# Side chains at the interface of a minibinder and a toxin subunit

The target was the binding subunit of a subtilase-family AB5 toxin from Escherichia, or possibly one domain of it. The site centred on a helix displaying tyrosines, threonines and hydrophobic side chains, with a neighbouring loop and strand. All structures and binding outcomes here were computed, not measured.

Target sequence: MKVWSALFLFMLVFTSPAKAEWTGDKTEGMYSEVMINKIHTGQFNSSPYFCLEAEQSEDKTIKACLLRNDSKWHPSFDTLYLQTMYFYTTGERIRLYYEPNVWSNEDFKKSLTSNALVGYSTCKEEACFGPRREKDK

Starting minibinder, 81 residues: GSFSFLEVKFPKIDREKVIEALRQFARSRNAEMRIAREDKEDGTVVLSFFDKDTGRLVAVARIFPAEDPNESILKFLVFHQ

In silico complex, binder last:
């Protein structure tokens, strides 16, 4: 066996398949058929954040925020911010995914929310594309 | 950032003037801009702005009634490359 063929086989042995799973998986919830009515942006600990408030019905609202530096979803910060502004602009009803109890600072929670924004699904005629979560509203 | 956003309230009588201003603004940036308009039964107008060459959505606007029946709201989002 040539030396570089052995190195190739050696590298294959040390590369394990990555486990594929949703980030947050069993802690996430969702609200279906919500409309984003309010946006807030700011900085916390010198890091950008945005928040939204969405309404399913007059008495059913959800708030969620994403901090650029303080969430396991931070790699999607710019994408989620643009998606948030898009749905805020169009006014269309969508599904919102969130994780509760992520933001722990008491002043932040009290003023805004402890929910982290996780993602969105589009909806057509009350059918939304995407996985369901146990915390369904 | 990767976008610009504008939200304004304006007199309902000015709706078509505002729509024309949005068209002129979009075409001043790209003369070949394709603009799709959807008028909804609730008085909402949605404008979608496409780059004719690439087909990409580059802006979206919604004009809809405010609580005051004499006013409308514009939300306008422009994507930057």
């Amino acid at each position: 066996m040539k030396v570089w063929s052995a190195l190739f086989l050696f590298m294959l042995v040390f590369t394990s398949p990555a486990k594929a799973e949703w980030t947050g998986d069993k802690t996430e919830g969702m609200y279906s058929e919500v409309m984003i009515n309010k946006i807030h942006t700011g900085q916390f600990n010198s890091s950008p954040y945005f928040c939204l408030e969405a309404e399913q019905s007059e008495d059913k609202t959800i708030k969620a925020c994403l901090l650029r530096n303080d969430s396991k979803w931070h790699p999607s910060f710019d994408t989620l911010y643009l998606q948030t502004m898009y749905f805020y602009t169009t006014g269309e009803r969508i599904r919102l995914y969130y994780e509760p109890n992520v933001w722990s600072n008491e002043d932040f929670k009290k003023s805004l929310t402890s929910n982290a924004l996780v993602g969105y699904s589009t909806c057509k005629e009350e059918a939304c594309f995407g996985p369901r979560r146990e915390k369904d509203k | 950032g990767s976008f610009s956003f504008l939200e304004v309230k304006f007199p309902k009588i000015d709706r078509e003037k505002v729509i024309e201003a949005l068209r002129q603004f979009a075409r001043s940036r790209n003369a070949e801009m394709r603009i799709a308009r959807e008028d909804k039964e609730d008085g909402t107008v949605v404008l979608s702005f496409f780059d004719k060459d690439t087909g990409r959505l580059v802006a979206v606007a919604r004009i809809f009634p405010a609580e005051d029946p004499n006013e409308s709201i514009l939300k306008f989002l422009v994507f930057h490359q």

The binder met the helix with its strands. On strand 1, F3 lay against target Y81, L82 and M85, F5 against M85 and Y88, and E7 hydrogen-bonded to Y88. Strand 4 supplied V60 and R62 near target T89, while strand 5 supplied K75, L77 and F79. Each mutant was built on, and compared with, the best design so far, called the baseline. Swaps always refer to binder residues.

## Strand 5 along the helix

With F79→L in the binder, predicted binding stayed about where it was. Phenylalanine had reached target L82 and Y86, whereas the smaller leucine reached only L82. The ring's contact with Y86 therefore seemed dispensable. The starting design remained the baseline.

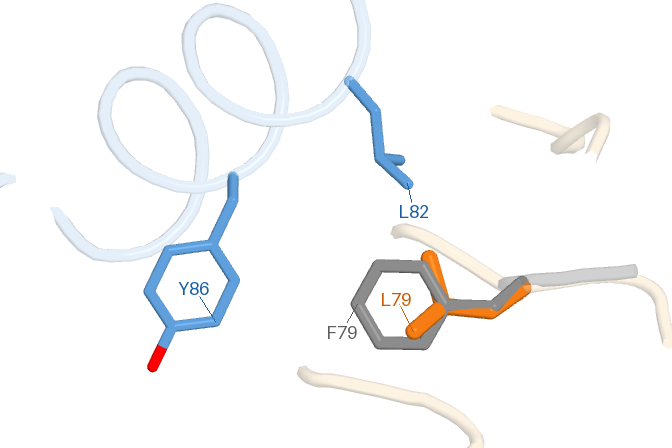
F79→L beside target L82 and Y86, with the old side chain in gray, the new one in orange and target residues in blue. Throughout, dashed lines are the polar contacts of just the one model drawn; the text goes by what most predictions agree on, which may be fewer bonds.

For the K75→G/L77→M mutant, the interface was predicted to bind far worse. K75 had rested against target Y88 and T89, and L77 against M85, Y86 and T89; afterwards the binder could not be placed reliably. Glycine removed a side chain and tends to destabilize strands, while methionine is more flexible than leucine. Either swap could have contributed.

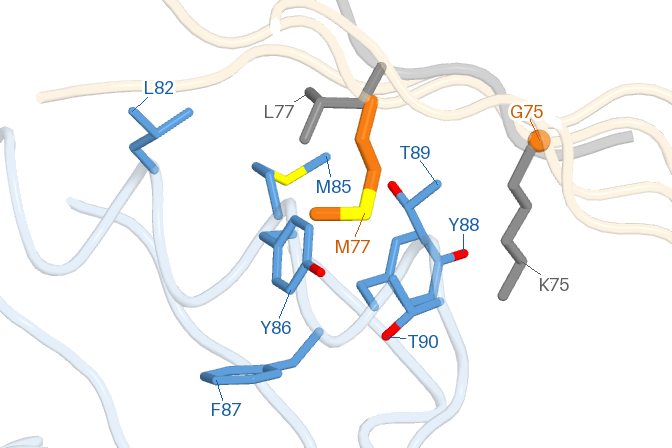
K75→G/L77→M laid onto the earlier pose, near target M85, Y86, Y88 and T89.

The I13→E/K75→R mutant, set against the baseline, was a stronger predicted binder. Loop position 13 had no lasting target contact with either side chain. R75 preserved lysine's packing on target Y88 and T89 and added hydrogen bonds to the side chain and backbone of Y88, as suits arginine's broad, donor-rich tip. That offered a plausible explanation, although the swaps were not separated. Both entered the baseline.

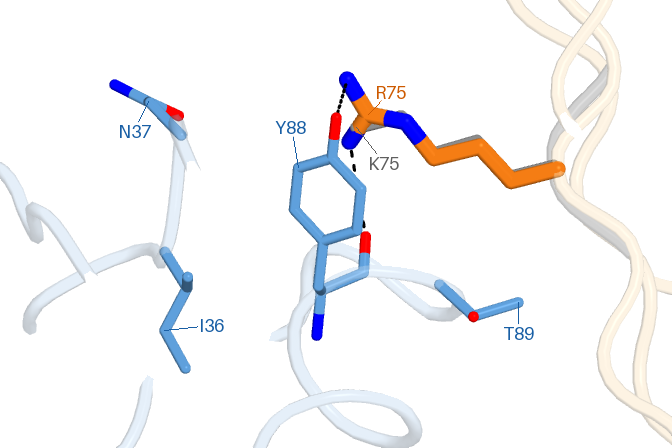
K75→R with target I36, N37, Y88 and T89.

## The two ends of the site

In the calculations, R62→N appeared to compromise binding severely. Arginine had hydrogen-bonded to the backbone of target Y88, T89 and T90, and packed against T89, T90 and G91. Asparagine kept the bonds to T89 and T90 but packed only against T90. Binder V60 also lost touch with T90, and R75 lost its bond to the Y88 side chain. Arginine's reach and charge probably suited the exposed carbonyls where the helix ends.

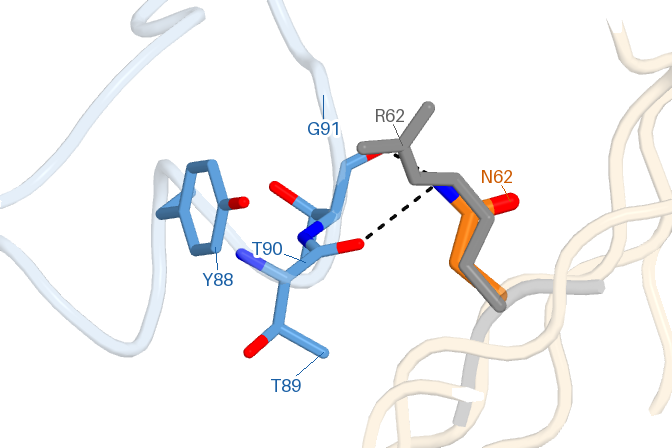
R62→N with target Y88, T89, T90 and G91.

Making F3→Y lowered predicted binding. Tyrosine still met target Y81 and L82 but lost phenylalanine's contact with M85. Its hydroxyl gained no hydrogen bond to the target and may have shifted the ring within this largely nonpolar patch. F3 stayed.

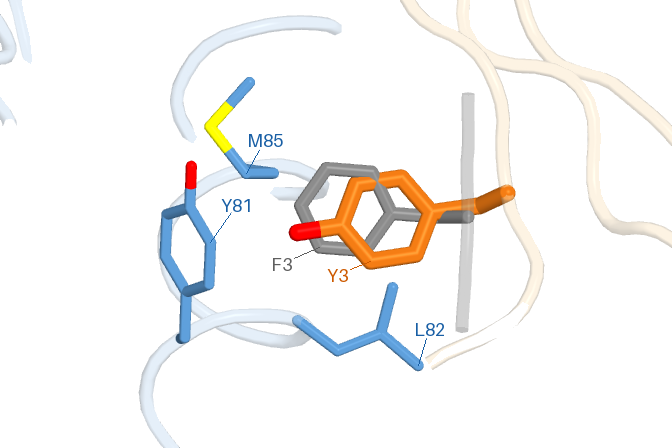
F3→Y with target Y81, L82 and M85.

## The faces of strands 4 and 5

For R75→S/F79→V, the modelled interface bound much worse, with no dependable arrangement of the complex. Serine was probably too short to reproduce arginine's bonds to target Y88, and valine offered less surface than phenylalanine to L82 and Y86. The earlier tolerance of leucine at 79 did not establish that valine would fit, so the loss could not be assigned to either swap.

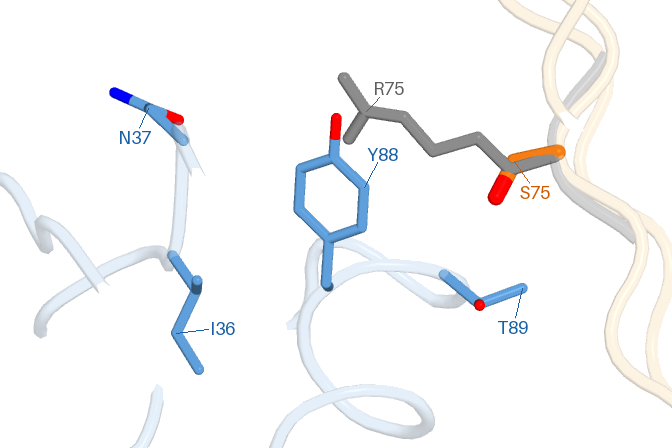
R75→S laid onto the earlier pose, with target I36, N37, Y88 and T89.

Against the baseline, R62→M/R75→A was a far weaker predicted binder, and its position on the target was uncertain. The arginines had donated hydrogen bonds around target Y88, T89 and T90. Neither new side chain could do that, which probably mattered, although their separate effects were unresolved.

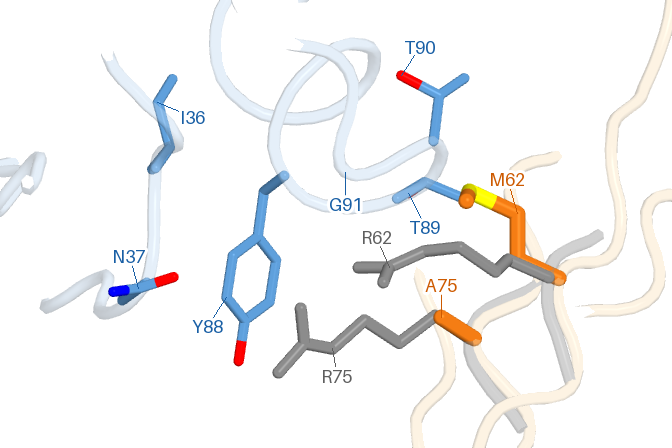
R62→M/R75→A laid onto the earlier pose, with target Y88, T89, T90 and G91.

L77→D appeared to damage computed binding badly, leaving no trustworthy pose. Leucine had sat in the middle of the site, among target M85, Y86 and T89. Aspartate would bring less nonpolar surface and a charge that is costly to shield from water, a likely mismatch for this spot.

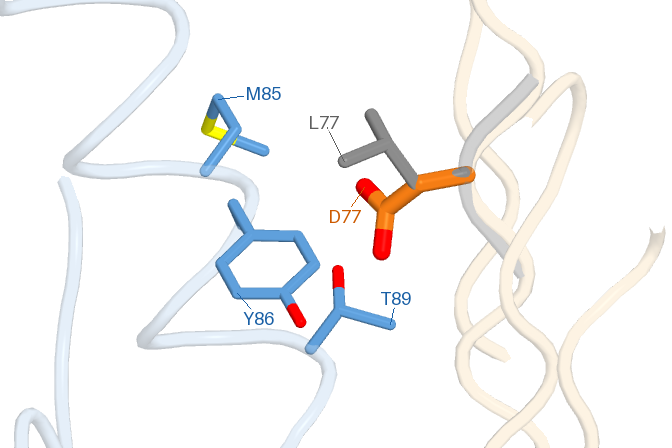
L77→D laid onto the earlier pose, with target M85, Y86 and T89.

When R75→Q was made, predicted binding fell sharply. No convincing complex emerged to preserve arginine's bonds to target Y88 or its packing on Y88 and T89. Glutamine can donate hydrogen bonds, but it is shorter and neutral. Since lysine had supported a pose here, length and positive charge seemed more important than polarity alone.

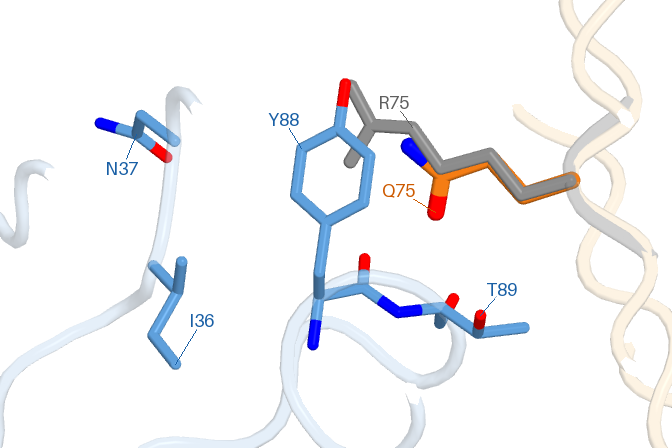
R75→Q laid onto the earlier pose, with target I36, N37, Y88 and T89.

## The N-terminus and the sheet beside it

For the G1→M mutant, the interface was expected to bind better. Glycine had made no consistent contact, while methionine reached target L82, already a partner of binder F3 and F79. Its flexible, nonpolar side chain probably extended the hydrophobic patch at its edge. M1 joined E13 and R75 in the baseline.

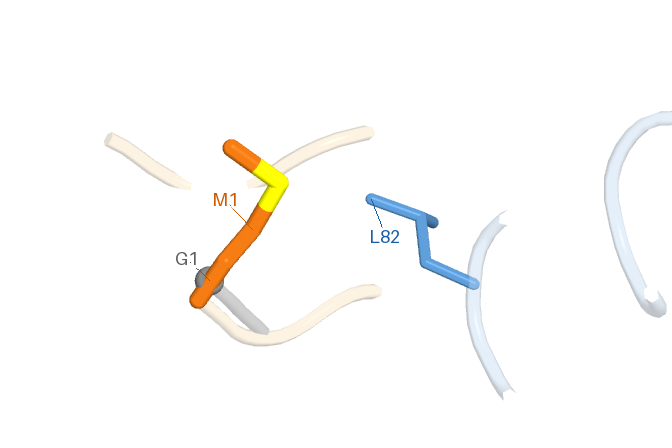
G1→M beside target L82.

Compared with that baseline, A61→I was a much weaker binder in the model, and could not be docked with confidence. Alanine had only grazed target T89, so lost contacts explained little. Side chains alternate along a strand, and position 61, between V60 and R62, probably faced the binder's interior, where extra bulk could disturb the sheet.

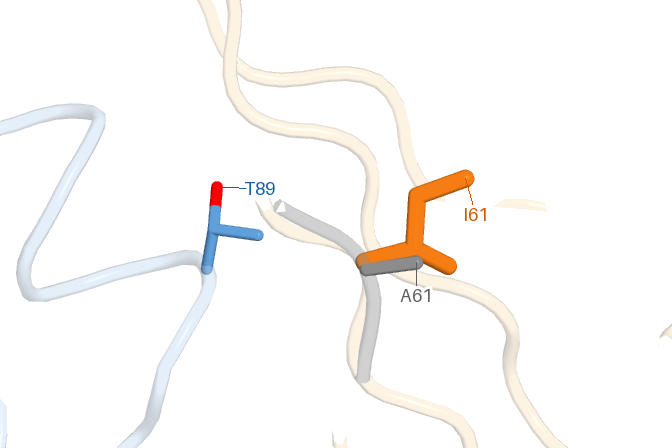
A61→I laid onto the earlier pose, near target T89.

By prediction, F5→M/R75→M appeared to weaken binding greatly. M5 still packed against target M85 and Y88, and M75 against Y88 and T89. However, arginine's hydrogen bonds to Y88 were gone, as was binder V60's contact with T90. Retaining the same packing partners evidently did not suffice, though losing the ring at 5 may have counted alongside losing those bonds.

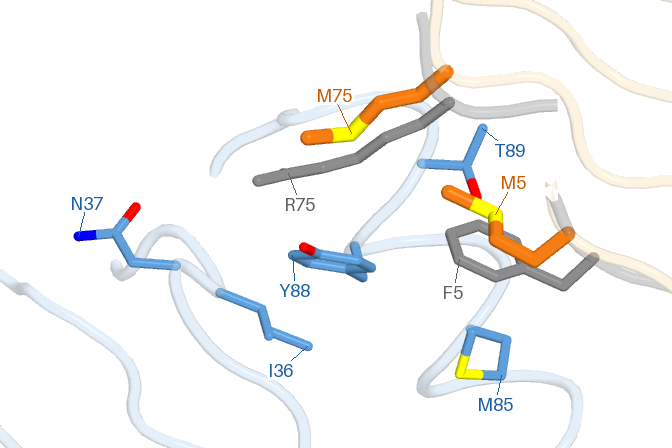
F5→M/R75→M with target M85, Y88 and T89.

Introducing F5→Y/F76→L left predicted binding essentially unchanged. Y5 kept the contacts with target M85 and Y88, and L76 merely brushed T89, as F76 had. Binder R37 gained a hydrogen bond to the backbone of target T90, without an overall benefit. A hydroxyl seemed acceptable at 5 in this pairing, unlike at 3. Neither swap was retained.

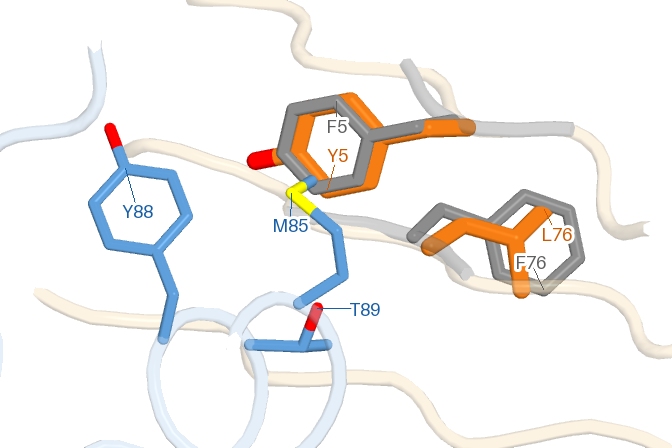
F5→Y/F76→L with target M85, Y88 and T89.

For A61→H/F76→L, the computed interface bound far worse and had no credible pose. Both original residues had made only glancing contact with target T89. Because F76→L had been tolerated alongside F5→Y, suspicion fell on histidine. Like isoleucine, it may have been too large for position 61, although this pair did not prove it.

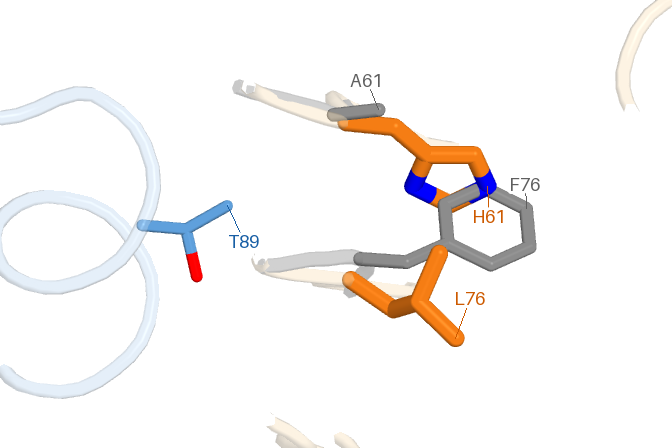
A61→H/F76→L laid onto the earlier pose, near target T89.

## The periphery and the centre

The D39→N mutant was predicted to be a stronger binder than the baseline. Neither side chain at this strand 2 position held a target contact, but nearby binder R37 gained a hydrogen bond to the backbone of target T90. Removing a negative charge may have freed that arginine to turn toward the target. The same bond had appeared with F5→Y/F76→L without a gain, so it was an incomplete explanation. N39 was carried forward.

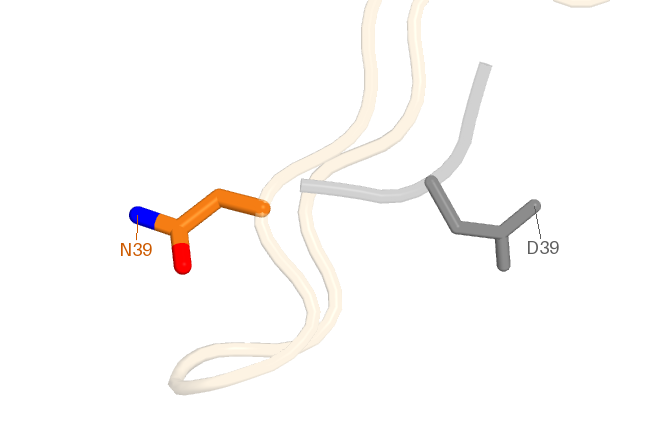
D39→N, with the old binder laid onto the new pose and no target residue close enough to draw.

V60→I/L77→D appeared to cut predicted binding drastically, and the binder's placement became unreliable. V60 had lain against target Y86 and T89, beside L77, which also covered M85. L77→D alone had already caused a similar collapse, so this mutant revealed little about isoleucine at 60.

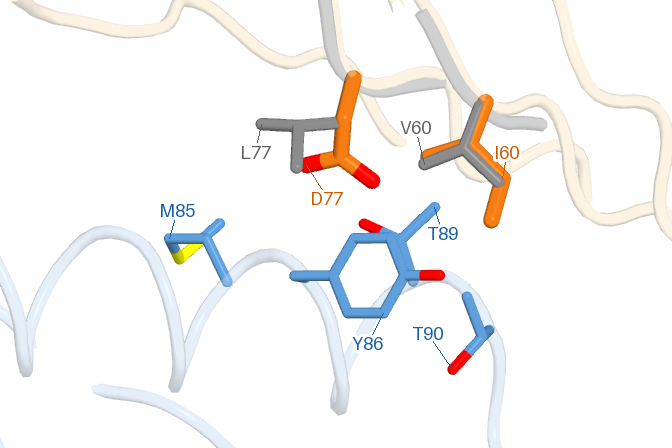
V60→I/L77→D laid onto the earlier pose, with target M85, Y86, T89 and T90.

With Q24→E, expected binding stayed roughly level. This position on the binder's first helix had no persistent target contact before or after, which probably explained why the added charge mattered little. The baseline kept Q24.

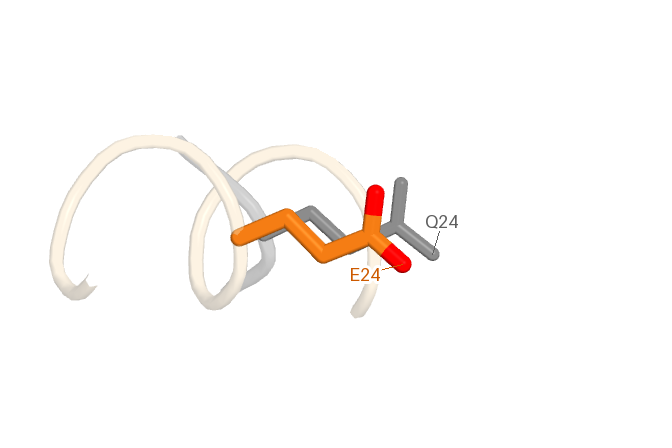
Q24→E, with no target residue close enough to draw.

For the R75→P mutant, the interface was predicted to bind far worse, with no well-defined complex. Proline could not replace arginine's hydrogen bonds to target Y88 and lacked its reach across Y88 and T89. It also has no backbone NH, so it may have disrupted strand 5 itself.

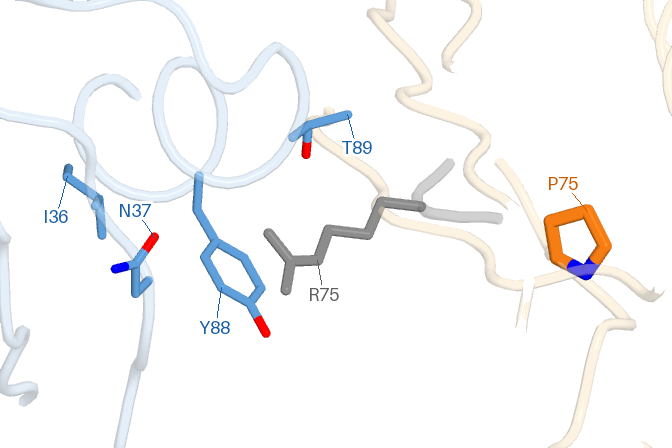
R75→P laid onto the earlier pose, with target I36, N37, Y88 and T89.

## The whole interface

The best design carried G1→M/I13→E/D39→N/K75→R. It was predicted to bind far better than the start, with a confidently modelled interface.

Final sequence: MSFSFLEVKFPKEDREKVIEALRQFARSRNAEMRIARENKEDGTVVLSFFDKDTGRLVAVARIFPAEDPNESILRFLVFHQ

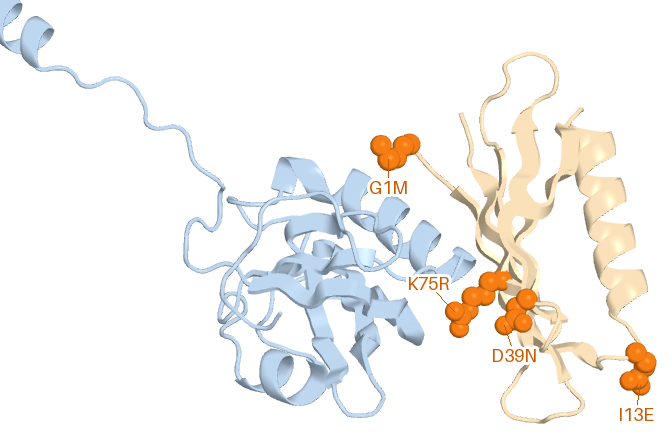
The whole final complex, with the target in pale blue, the binder in pale orange and the side chains that differ from the start as orange spheres.

The predictions favored nonpolar cover along the target helix. Binder L77 lay at the centre, on target M85, Y86 and T89, with V60 beside it. F3 covered Y81, L82 and M85, and M1 added packing on L82. There was some latitude at 79, where leucine matched phenylalanine, and at 5, where tyrosine was tolerated together with F76→L.

Toward the end of the helix, the predictions favored long, positively charged hydrogen-bond donors: binder R62 for the backbone of target Y88, T89 and T90, and R75 for the side chain and backbone of Y88. Binder E7 and R37 added bonds to Y88 and T90 respectively, though neither position was varied. Outside the contact surface, neutral N39 was preferred to aspartate, while E13 arrived with R75 and had no established benefit of its own.

The changes to avoid, according to these predictions, were shortening or neutralizing the arginines at binder positions 62 and 75, placing aspartate at 77, adding a hydroxyl to F3, and enlarging A61, which hardly met the target but probably needed to stay small to support the sheet.